# An antibody Fv against an iron-sulfur cluster biosynthesis protein

The target is an iron-sulfur cluster biosynthesis protein from Micrococcales, or possibly one domain of it. Its binding site spans the end of a helix, an exposed strand and the loops around them. The binder is an antibody Fv, with its heavy and light chains each numbered sequentially. All structures and binding outcomes here were computed, and none was checked by experiment.

Target sequence: MLTVTENARTAVGTLAEQAGVPAEGGLRIAQSADQPGNFELALVPAPQPEDQVVDEQGQTHVFVDSEAAIALATLELDAQPSTEGPGFVLSPQHD

Starting Fv: VH: QVQLQESGPGLVQPSQSLSITCTVSGFSLTDYNVHWVRQSPGKGLEWLGVIWRFGILEYNAAFISRLSISKDNSKSQVFFKMNSLQTNDTAIYFCVRTERGDRYLAYWGQGTLVTVSA VL: DVLMTQTPLSLPVSLGDQASISCRSSQTLQTKNGNSYLEWYLQKPGQSPKLLIYKASNRFSGVPDRFSGSGSGTDFTLKISRVEAADLGVYYCFQRTKFTSTFGGGTKLEIK

Backbone model:
């Protein structure tokens, strides 16, 4: 299952608030249709029916498209600050 | 010298897909978000979505099932694709850049007219 | 989605008149920090829209001070103190407080 760092959780919450995304919404991760092997990150008002919900605790939601869930299962979503807002990074999980 | 220019197909038949390229100059796509807006006789101005400088997307909820936005930072191009067009998708389509640090729609392209007709 | 209702749909004026345009939202546009992310745009014939006002009351750079925005919550007003020929066109309000961002239906400012 995709893991989400505290930095990423905070960043998603900030972006969702700035975009006016409702409380049941969050960040959705799906495979890119145009560039196989890449992922698209989108702010959404609600999950799709078949989405995997990652990290339901607190005020922040991350959703994973059902087709992307397998590819993301060994990855971690992190965020790093920058002058113009957080940058998201997907990295291999470490045990 | 901020410029955005849309290039689209002009005429599209119903049920087909629309592809528009927004070519930008005077700024880097790694630094700014780019929005898409359309204008039609029936609905006026409609906000369609945005691609953030880091690639994060927001789509108008009414279009999320058929709209895809992407970009190529190295080519200074933003791509707009919309599937399953109908006649009421006839509109002028704009790409729009915000100011840095704010999200208001400051710099608009000239727009490209797309007509959906059998 | 937040419905943005503009009144009037058409506003005929004489040059030099004061004009007032209303925008009402179906939900409050005020955020926790007190800002209302409500914008006003002018579209002249054959041109792209141009930003006039942001955050309900702030004039964008280069916008004459005869344009003023006011309001909060659900009710917003754009006033033009002395209409000039360059002010004719269609005015749109736009909200960015609530997802999805939405425009009003427009108000055409035209000569009587």
């Amino acid at each position: 299952m995709l893991t989400v760092t505290e930095n990423a959780r905070t960043a998603v919450g900030t972006l969702a608030e700035q975009a006016g995304v409702p409380a049941e919404g969050g960040l959705r991760i799906a495979q890119s249709a145009d560039q196989p092997g890449n992922f698209e990150l989108a702010l959404v008002p609600a999950p799709q029916p078949e989405d995997q919900v990652v990290d339901e605790q607190g005020q922040t939601h991350v959703f994973v498209d059902s087709e992307a869930a397998i590819a993301l299962a060994t990855l971690e979503l992190d965020a790093q600050p920058s002058t113009e807002g957080p940058g998201f990074v997907l990295s291999p999980q470490h045990d | 010298q901020v410029q955005l220019q849309e290039s689209g197909p002009g005429l599209v038949q119903p049920s087909q897909s629309l592809s528009i390229t927004c070519t930008v100059s005077g700024f880097s796509l790694t630094d700014y978000n780019v929005h898409w807006v359309r204008q039609s006789p029936g609905k006026g101005l409609e906000w369609l979505g945005v691609i953030w400088r880091f690639g994060i997307l927001e789509y108008n909820a009414a279009f999320i099932s058929r709209l895809s936005i992407s970009k190529d930072n190295s080519k200074s191009q933003v791509f707009f694709k919309m599937n399953s067009l109908q006649t009421n998708d006839t509109a002028i389509y704009f790409c729009v850049r915000t100011e840095r640090g704010d999200r208001y729609l400051a710099y608009w392209g000239q727009g490209t007219l797309v007509t959906v007709s059998a | 989605d937040v419905l943005m209702t503009q009144t009037p749909l058409s506003l005929p004026v004489s040059l030099g008149d004061q004009a007032s345009i209303s925008c009402r939202s179906s939900q409050t546009l005020q955020t926790k920090n007190g800002n209302s992310y409500l914008e006003w745009y002018l579209q002249k014939p054959g041109q792209s829209p141009k930003l006039l006002i942001y955050k309900a009351s702030n004039r964008f750079s280069g916008v004459p001070d005869r344009f003023s925005g006011s309001g909060s919550g659900t009710d917003f007003t754009l006033k033009i103190s002395r209409v000039e020929a360059a002010d004719l066109g269609v005015y749109y309000c736009f909200q960015r407080t609530k997802f999805t961002s939405t425009f009003g239906g427009g108000t055409k400012l035209e000569i009587k």

In the starting model, CDR-H2 lay along the target's strand, where heavy Leu57 made backbone hydrogen bonds with target Leu41 and Leu43. Heavy Arg53, Phe54 and Arg100 met the target's Glu84 loop, while heavy Arg103 and light Phe99 sat near the helix end. Each variant was compared with its parent, the best design up to that point.

## The Glu84 loop and the helix end

Heavy Arg53→Asn + Phe54→Leu + Arg103→Asn made predicted binding much weaker. In the parent, Arg53 hydrogen-bonded to target Ser82 and the Glu84 backbone, Phe54 covered Gly85 through Gly87, and Arg103 rested on Ala19. The variant could not be placed reliably, so its contacts were unknown. It shortened three side chains and removed two positive charges facing an acidic protein, but no single change could be blamed.

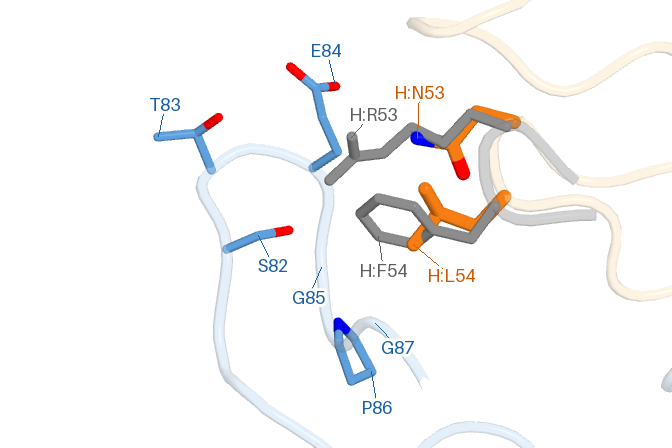
Heavy Phe54→Leu and Arg53→Asn beside target Ser82 through Gly87, with old side chains in gray, new ones in orange and target residues in blue. In every panel, a dashed line is a polar contact in that particular model; the discussion ignores those that don't recur across predictions.

With heavy Arg103→Lys + light Phe99→His, predicted binding was again far weaker. Phe99 had made a backbone hydrogen bond with target Gly20 and packed against Gly20, Val21 and Pro45. Histidine keeps a flat ring, and lysine keeps the charge of the arginine beside target Ala19, yet this conservative pair gave no dependable model of the complex.

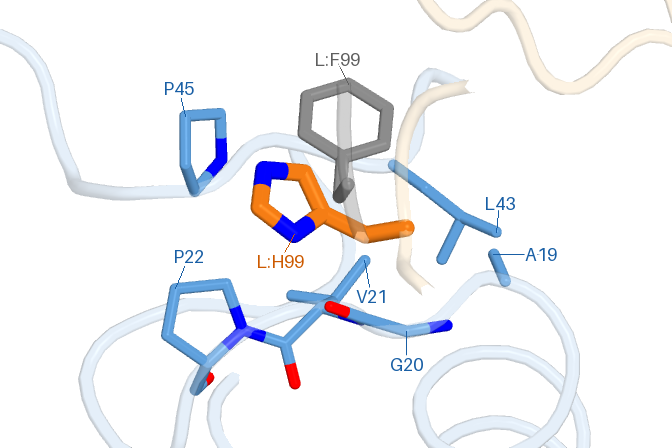
Light Phe99→His, overlaid on the parent's pose, near target Gly20, Val21 and Pro45.

Heavy Glu58→Leu + light Phe99→His also weakened predicted binding sharply. Glu58 had lain against target Leu43, close to the patch under Phe99. Leucine would seem a natural partner for that greasy side chain, but the binding mode became uncertain, and the two effects could not be separated.

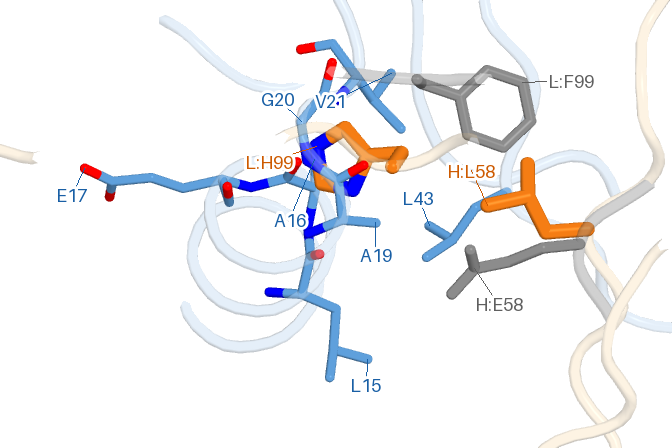
Light Phe99→His and heavy Glu58→Leu, overlaid on the parent's pose, with target Ala19, Gly20, Val21 and Leu43.

The combination heavy Glu58→Val + Arg103→Thr + light Phe99→Val gave much weaker predicted binding. Short, branched side chains replaced those that had reached target Leu43, Ala19 and the Gly20 loop. They may have left that surface poorly covered, although no trustworthy pose emerged to confirm it.

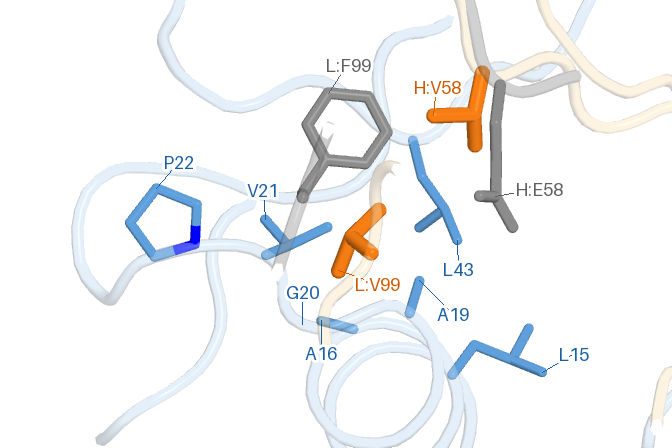
Light Phe99→Val and heavy Glu58→Val, overlaid on the parent's pose, near target Ala19, Val21 and Leu43.

## The strand and its flanks

On its own, heavy Glu58→Leu weakened predicted binding. The parent's glutamate had touched target Leu43 without forming a salt bridge to the target, so its contacts did not explain the loss. A nonpolar side chain here was not enough to help this parent, and the variant's orientation was unresolved.

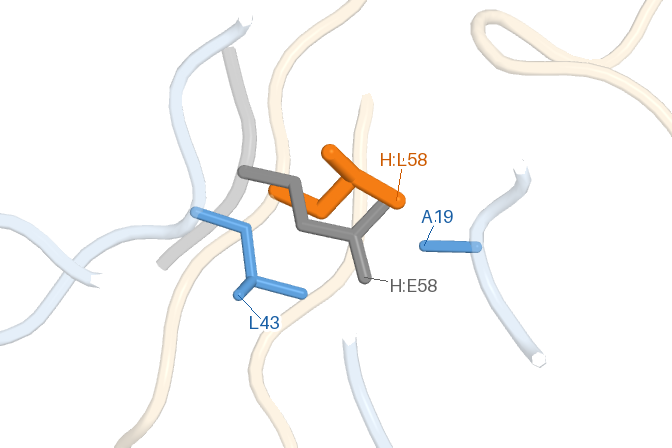
Heavy Glu58→Leu beside target Ala19 and Leu43.

Predicted binding was weaker with heavy Gly55→Phe. Gly55 had only grazed target Leu41, and the variant found no clear fit. Glycine permits backbone angles that other residues resist, so the ring may have strained the CDR-H2 turn or simply lacked room.

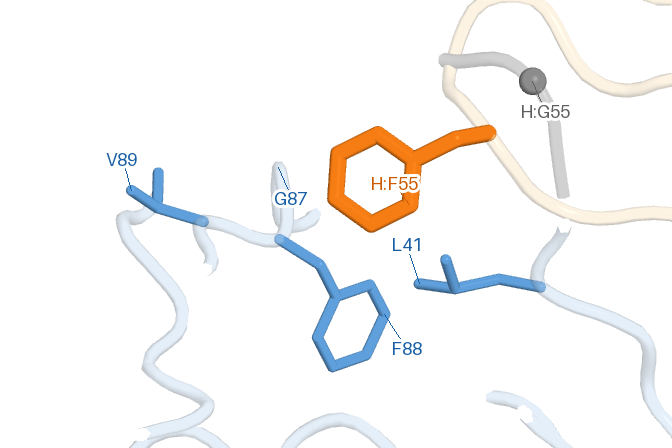
Heavy Gly55→Phe, overlaid on the parent's pose, near target Leu41, Gly87 and Phe88.

Heavy Arg103→Lys alone made predicted binding far weaker. The charge was unchanged, and losing arginine's modest contact with target Ala19 would hardly account for the drop, which came without a reliable structure. This mutation could, however, have explained the earlier result for its pairing with light His99.

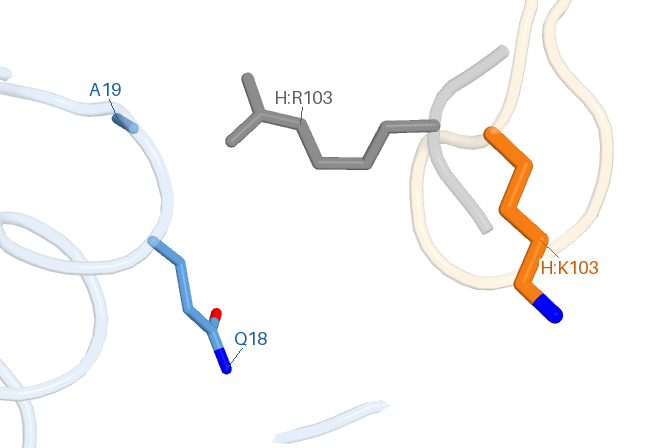
Heavy Arg103→Lys beside target Gln18 and Ala19.

For heavy Ile56→Ala + Arg100→Lys + light Thr97→Ala, predicted binding was much weaker. Ile56 had nestled against target Leu41 and Phe88, Arg100 had formed a salt bridge with Glu84, and Thr97 had brushed Ala19 and Gly20. Emptying the hydrophobic contact was a plausible cause, but the variant had three changes and no settled pose.

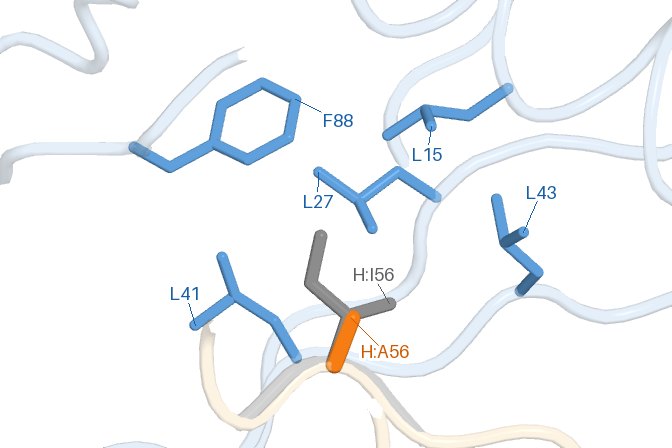
Heavy Ile56→Ala, overlaid on the parent's pose, among target Leu41, Leu43 and Phe88.

## CDR-L3 and the Gly20 loop

Light Arg96→Ser + Phe99→His made predicted binding stronger, and this variant became the parent. Arg96 had scarcely reached target Gln18, and serine made no lasting contact. His99 kept the backbone bond to Gly20 and the packing against Val21 and Pro45. Elsewhere, heavy Trp52 and Ile56 gained contact with target Leu43 and heavy Tyr59 hydrogen-bonded to Glu40, while heavy Phe54 left Gly87.

The pair may have let the Fv settle more closely along the strand, though neither mutation was tested alone. Both earlier His99 variants had included a heavy-chain mutation that was unfavorable by itself, so they had been poor evidence against histidine.

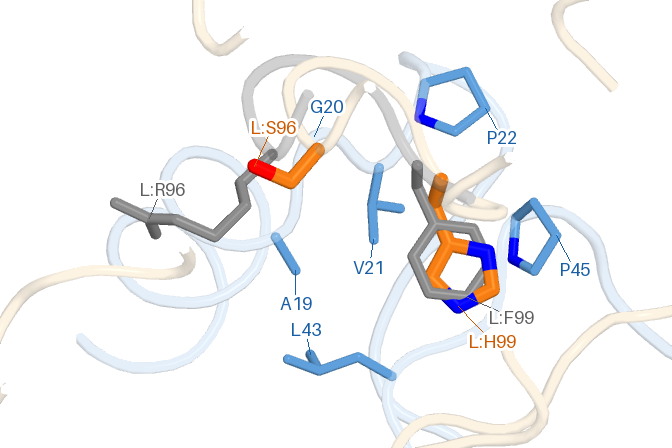
Light Phe99→His and Arg96→Ser, with target Gly20, Val21, Leu43 and Pro45.

## The CDR-H2 turn

Heavy Phe54→Gly + Ile56→Phe left predicted binding far weaker than that of the new parent. There, Phe54 lay against target Leu15, and Ile56 fitted among Leu41, Leu43 and Phe88. A ring at position 56 may have crowded that cluster, or glycine may have loosened the turn. The model was too uncertain to distinguish these possibilities.

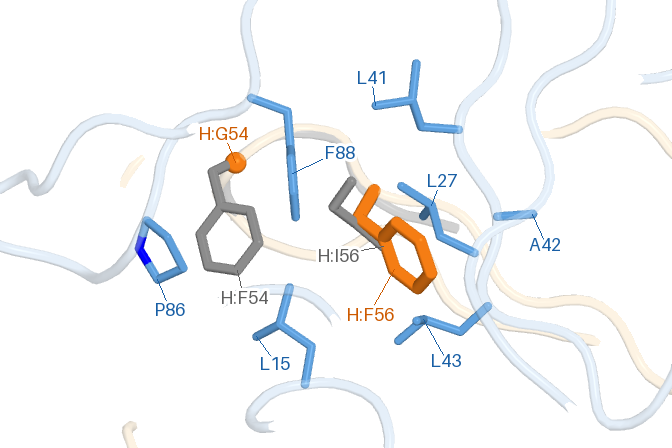
Heavy Ile56→Phe and Phe54→Gly, overlaid on the parent's pose, near target Leu15, Leu41, Leu43 and Phe88.

With heavy Trp52→Phe + Arg53→Asp + Glu58→Ala, predicted binding was essentially unchanged, and the parent was retained. Phe52 lost tryptophan's contacts with target Leu15 and Leu43. Asp53 gave up the hydrogen bond to the Glu84 backbone, Ala58 hardly reached Leu43, and heavy Ile56 also lost touch with Leu43. These losses did not explain the neutral result, but suggested that the three original side chains were not essential in this setting.

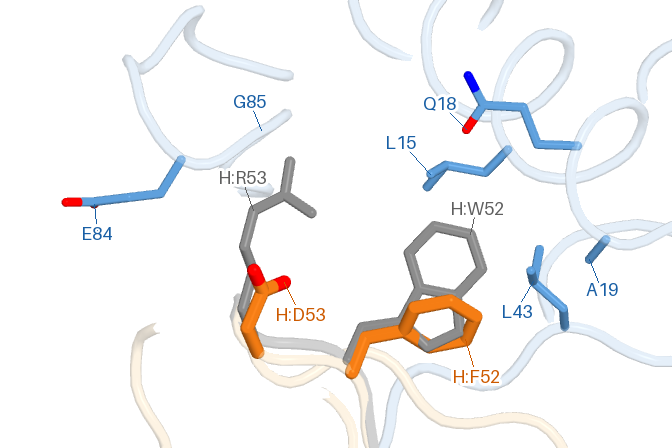
Heavy Trp52→Phe and Arg53→Asp, with target Leu15, Leu43 and Glu84.

Heavy Gly55→Tyr + light Lys32→Arg produced much weaker predicted binding. In this parent, Gly55 and Lys32 only skimmed target Leu41 and Glu17, respectively. No convincing complex emerged. The result agreed with the earlier phenylalanine in suggesting that position 55 disfavored a ring, although the arginine could have contributed.

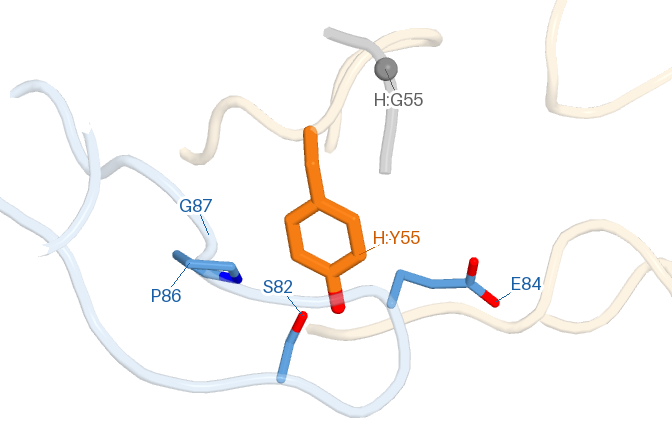
Heavy Gly55→Tyr near target Ser82, Glu84, Pro86 and Gly87.

## Around Leu43 and the neighboring loops

Predicted binding was stronger with heavy Arg53→Leu + Glu58→Leu + Arg103→Lys, and all three were carried forward. Leu53 lost arginine's hold on target Glu84, while Leu58 maintained the contact with Leu43. Lys103 hydrogen-bonded to the backbone of Gln18, which arginine had only brushed. Light His99 gained a hydrogen bond to the target Leu43 backbone. Heavy Ile56 left Leu41, and an unfavorable approach between heavy Asp31 and target Glu84 disappeared.

Lysine's amine suits the exposed carbonyls at a helix end, and leucine suits Leu43. Yet Lys103 and Leu58 had each weakened predicted binding in the starting design. Their value apparently depended on context, perhaps the altered light chain, Leu53 or each other.

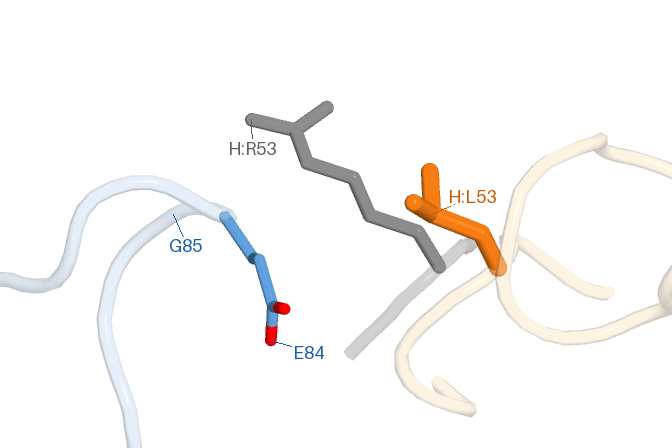
Heavy Arg53→Leu beside target Glu84 and Gly85.

Heavy Ile56→Val + light His99→Asn made predicted binding far weaker. Ile56 had packed against target Leu43 and Phe88. His99 had bonded to the backbones of Ala19, Gly20 and Leu43 while touching Val21, Val44 and Pro45. Valine is one carbon shorter than isoleucine, and asparagine can hydrogen-bond but lacks a ring. Both may have reduced packing, though the variant's placement remained in doubt.

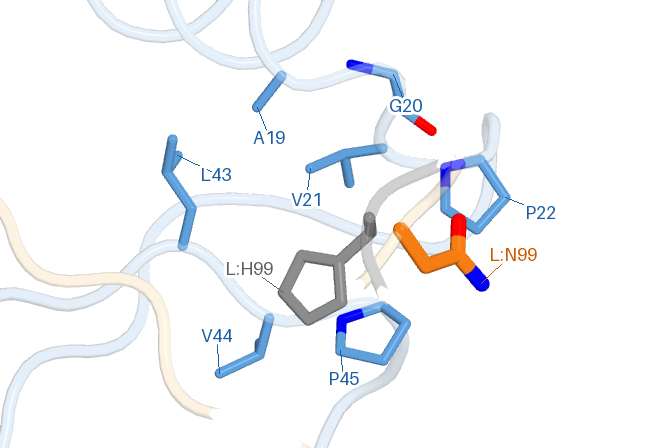
Light His99→Asn among target Ala19, Gly20, Val21, Leu43, Val44 and Pro45.

The single mutation heavy Phe54→Asn strengthened predicted binding and was kept. Phe54 had by then shifted onto target Glu84 and Gly85, whereas asparagine merely grazed Pro86, so added contact at this position did not explain the gain. A small polar residue may have suited the turn better than a ring beside an acidic loop. The earlier leucine and glycine had come with other mutations and could not test that idea.

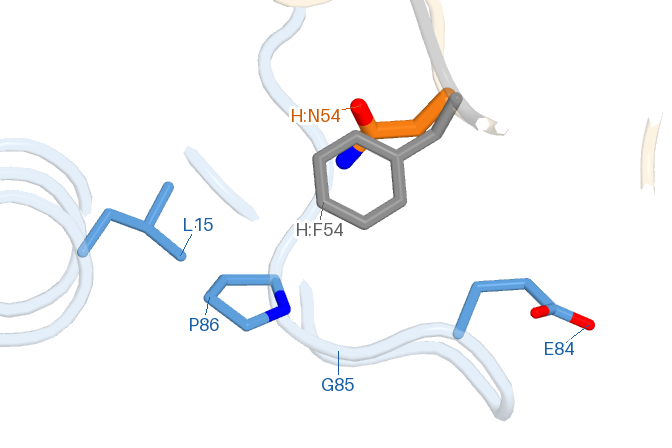
Heavy Phe54→Asn near target Leu15, Glu84, Gly85 and Pro86.

## What the target wants from a binder

The Asn54 variant was the best design overall, with a confidently modelled interface and much stronger predicted binding than the start. It carried heavy Arg53→Leu + Phe54→Asn + Glu58→Leu + Arg103→Lys and light Arg96→Ser + Phe99→His.

Final Fv: VH: QVQLQESGPGLVQPSQSLSITCTVSGFSLTDYNVHWVRQSPGKGLEWLGVIWLNGILLYNAAFISRLSISKDNSKSQVFFKMNSLQTNDTAIYFCVRTERGDKYLAYWGQGTLVTVSA VL: DVLMTQTPLSLPVSLGDQASISCRSSQTLQTKNGNSYLEWYLQKPGQSPKLLIYKASNRFSGVPDRFSGSGSGTDFTLKISRVEAADLGVYYCFQSTKHTSTFGGGTKLEIK

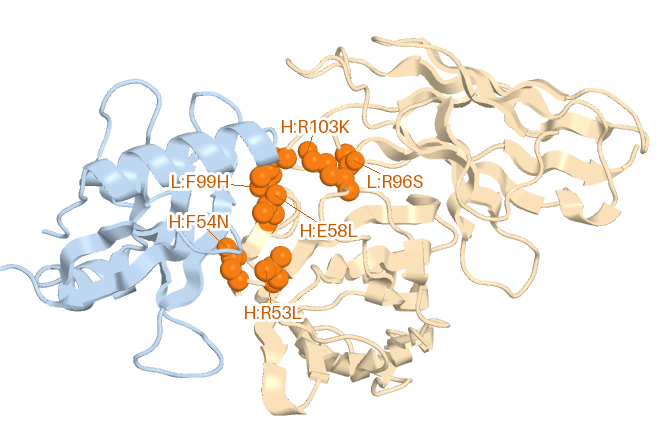
The whole final complex, with the target in pale blue, the Fv in pale orange and side chains that differ from the start as orange spheres.

The predictions favored a binder built around the target's Glu40 to Leu43 strand. Heavy Leu57, which was never mutated, paired with its backbone, and heavy Tyr59 hydrogen-bonded to Glu40. Hydrophobic heavy Trp52, Ile56 and Leu58 surrounded target Leu43, with Ile56 also reaching Phe88. At the helix end, the favored arrangement combined a ring that could both pack and hydrogen-bond, light His99, with an amine for the target Gln18 backbone, heavy Lys103. A small serine at light 96 accompanied them, and light Lys32 formed a salt bridge with target Glu17.

Near the target's Glu84 loop, the predictions favored a small polar residue at heavy 54 and did not require arginine at heavy 53. They argued against aromatic rings at heavy 55. More tentatively, since these changes always came with others, they disfavored resizing heavy Ile56 or removing the ring at light 99. Heavy Leu58 and Lys103 were favored only in combination with other changes, so neither should be assumed to transfer alone to a different parent.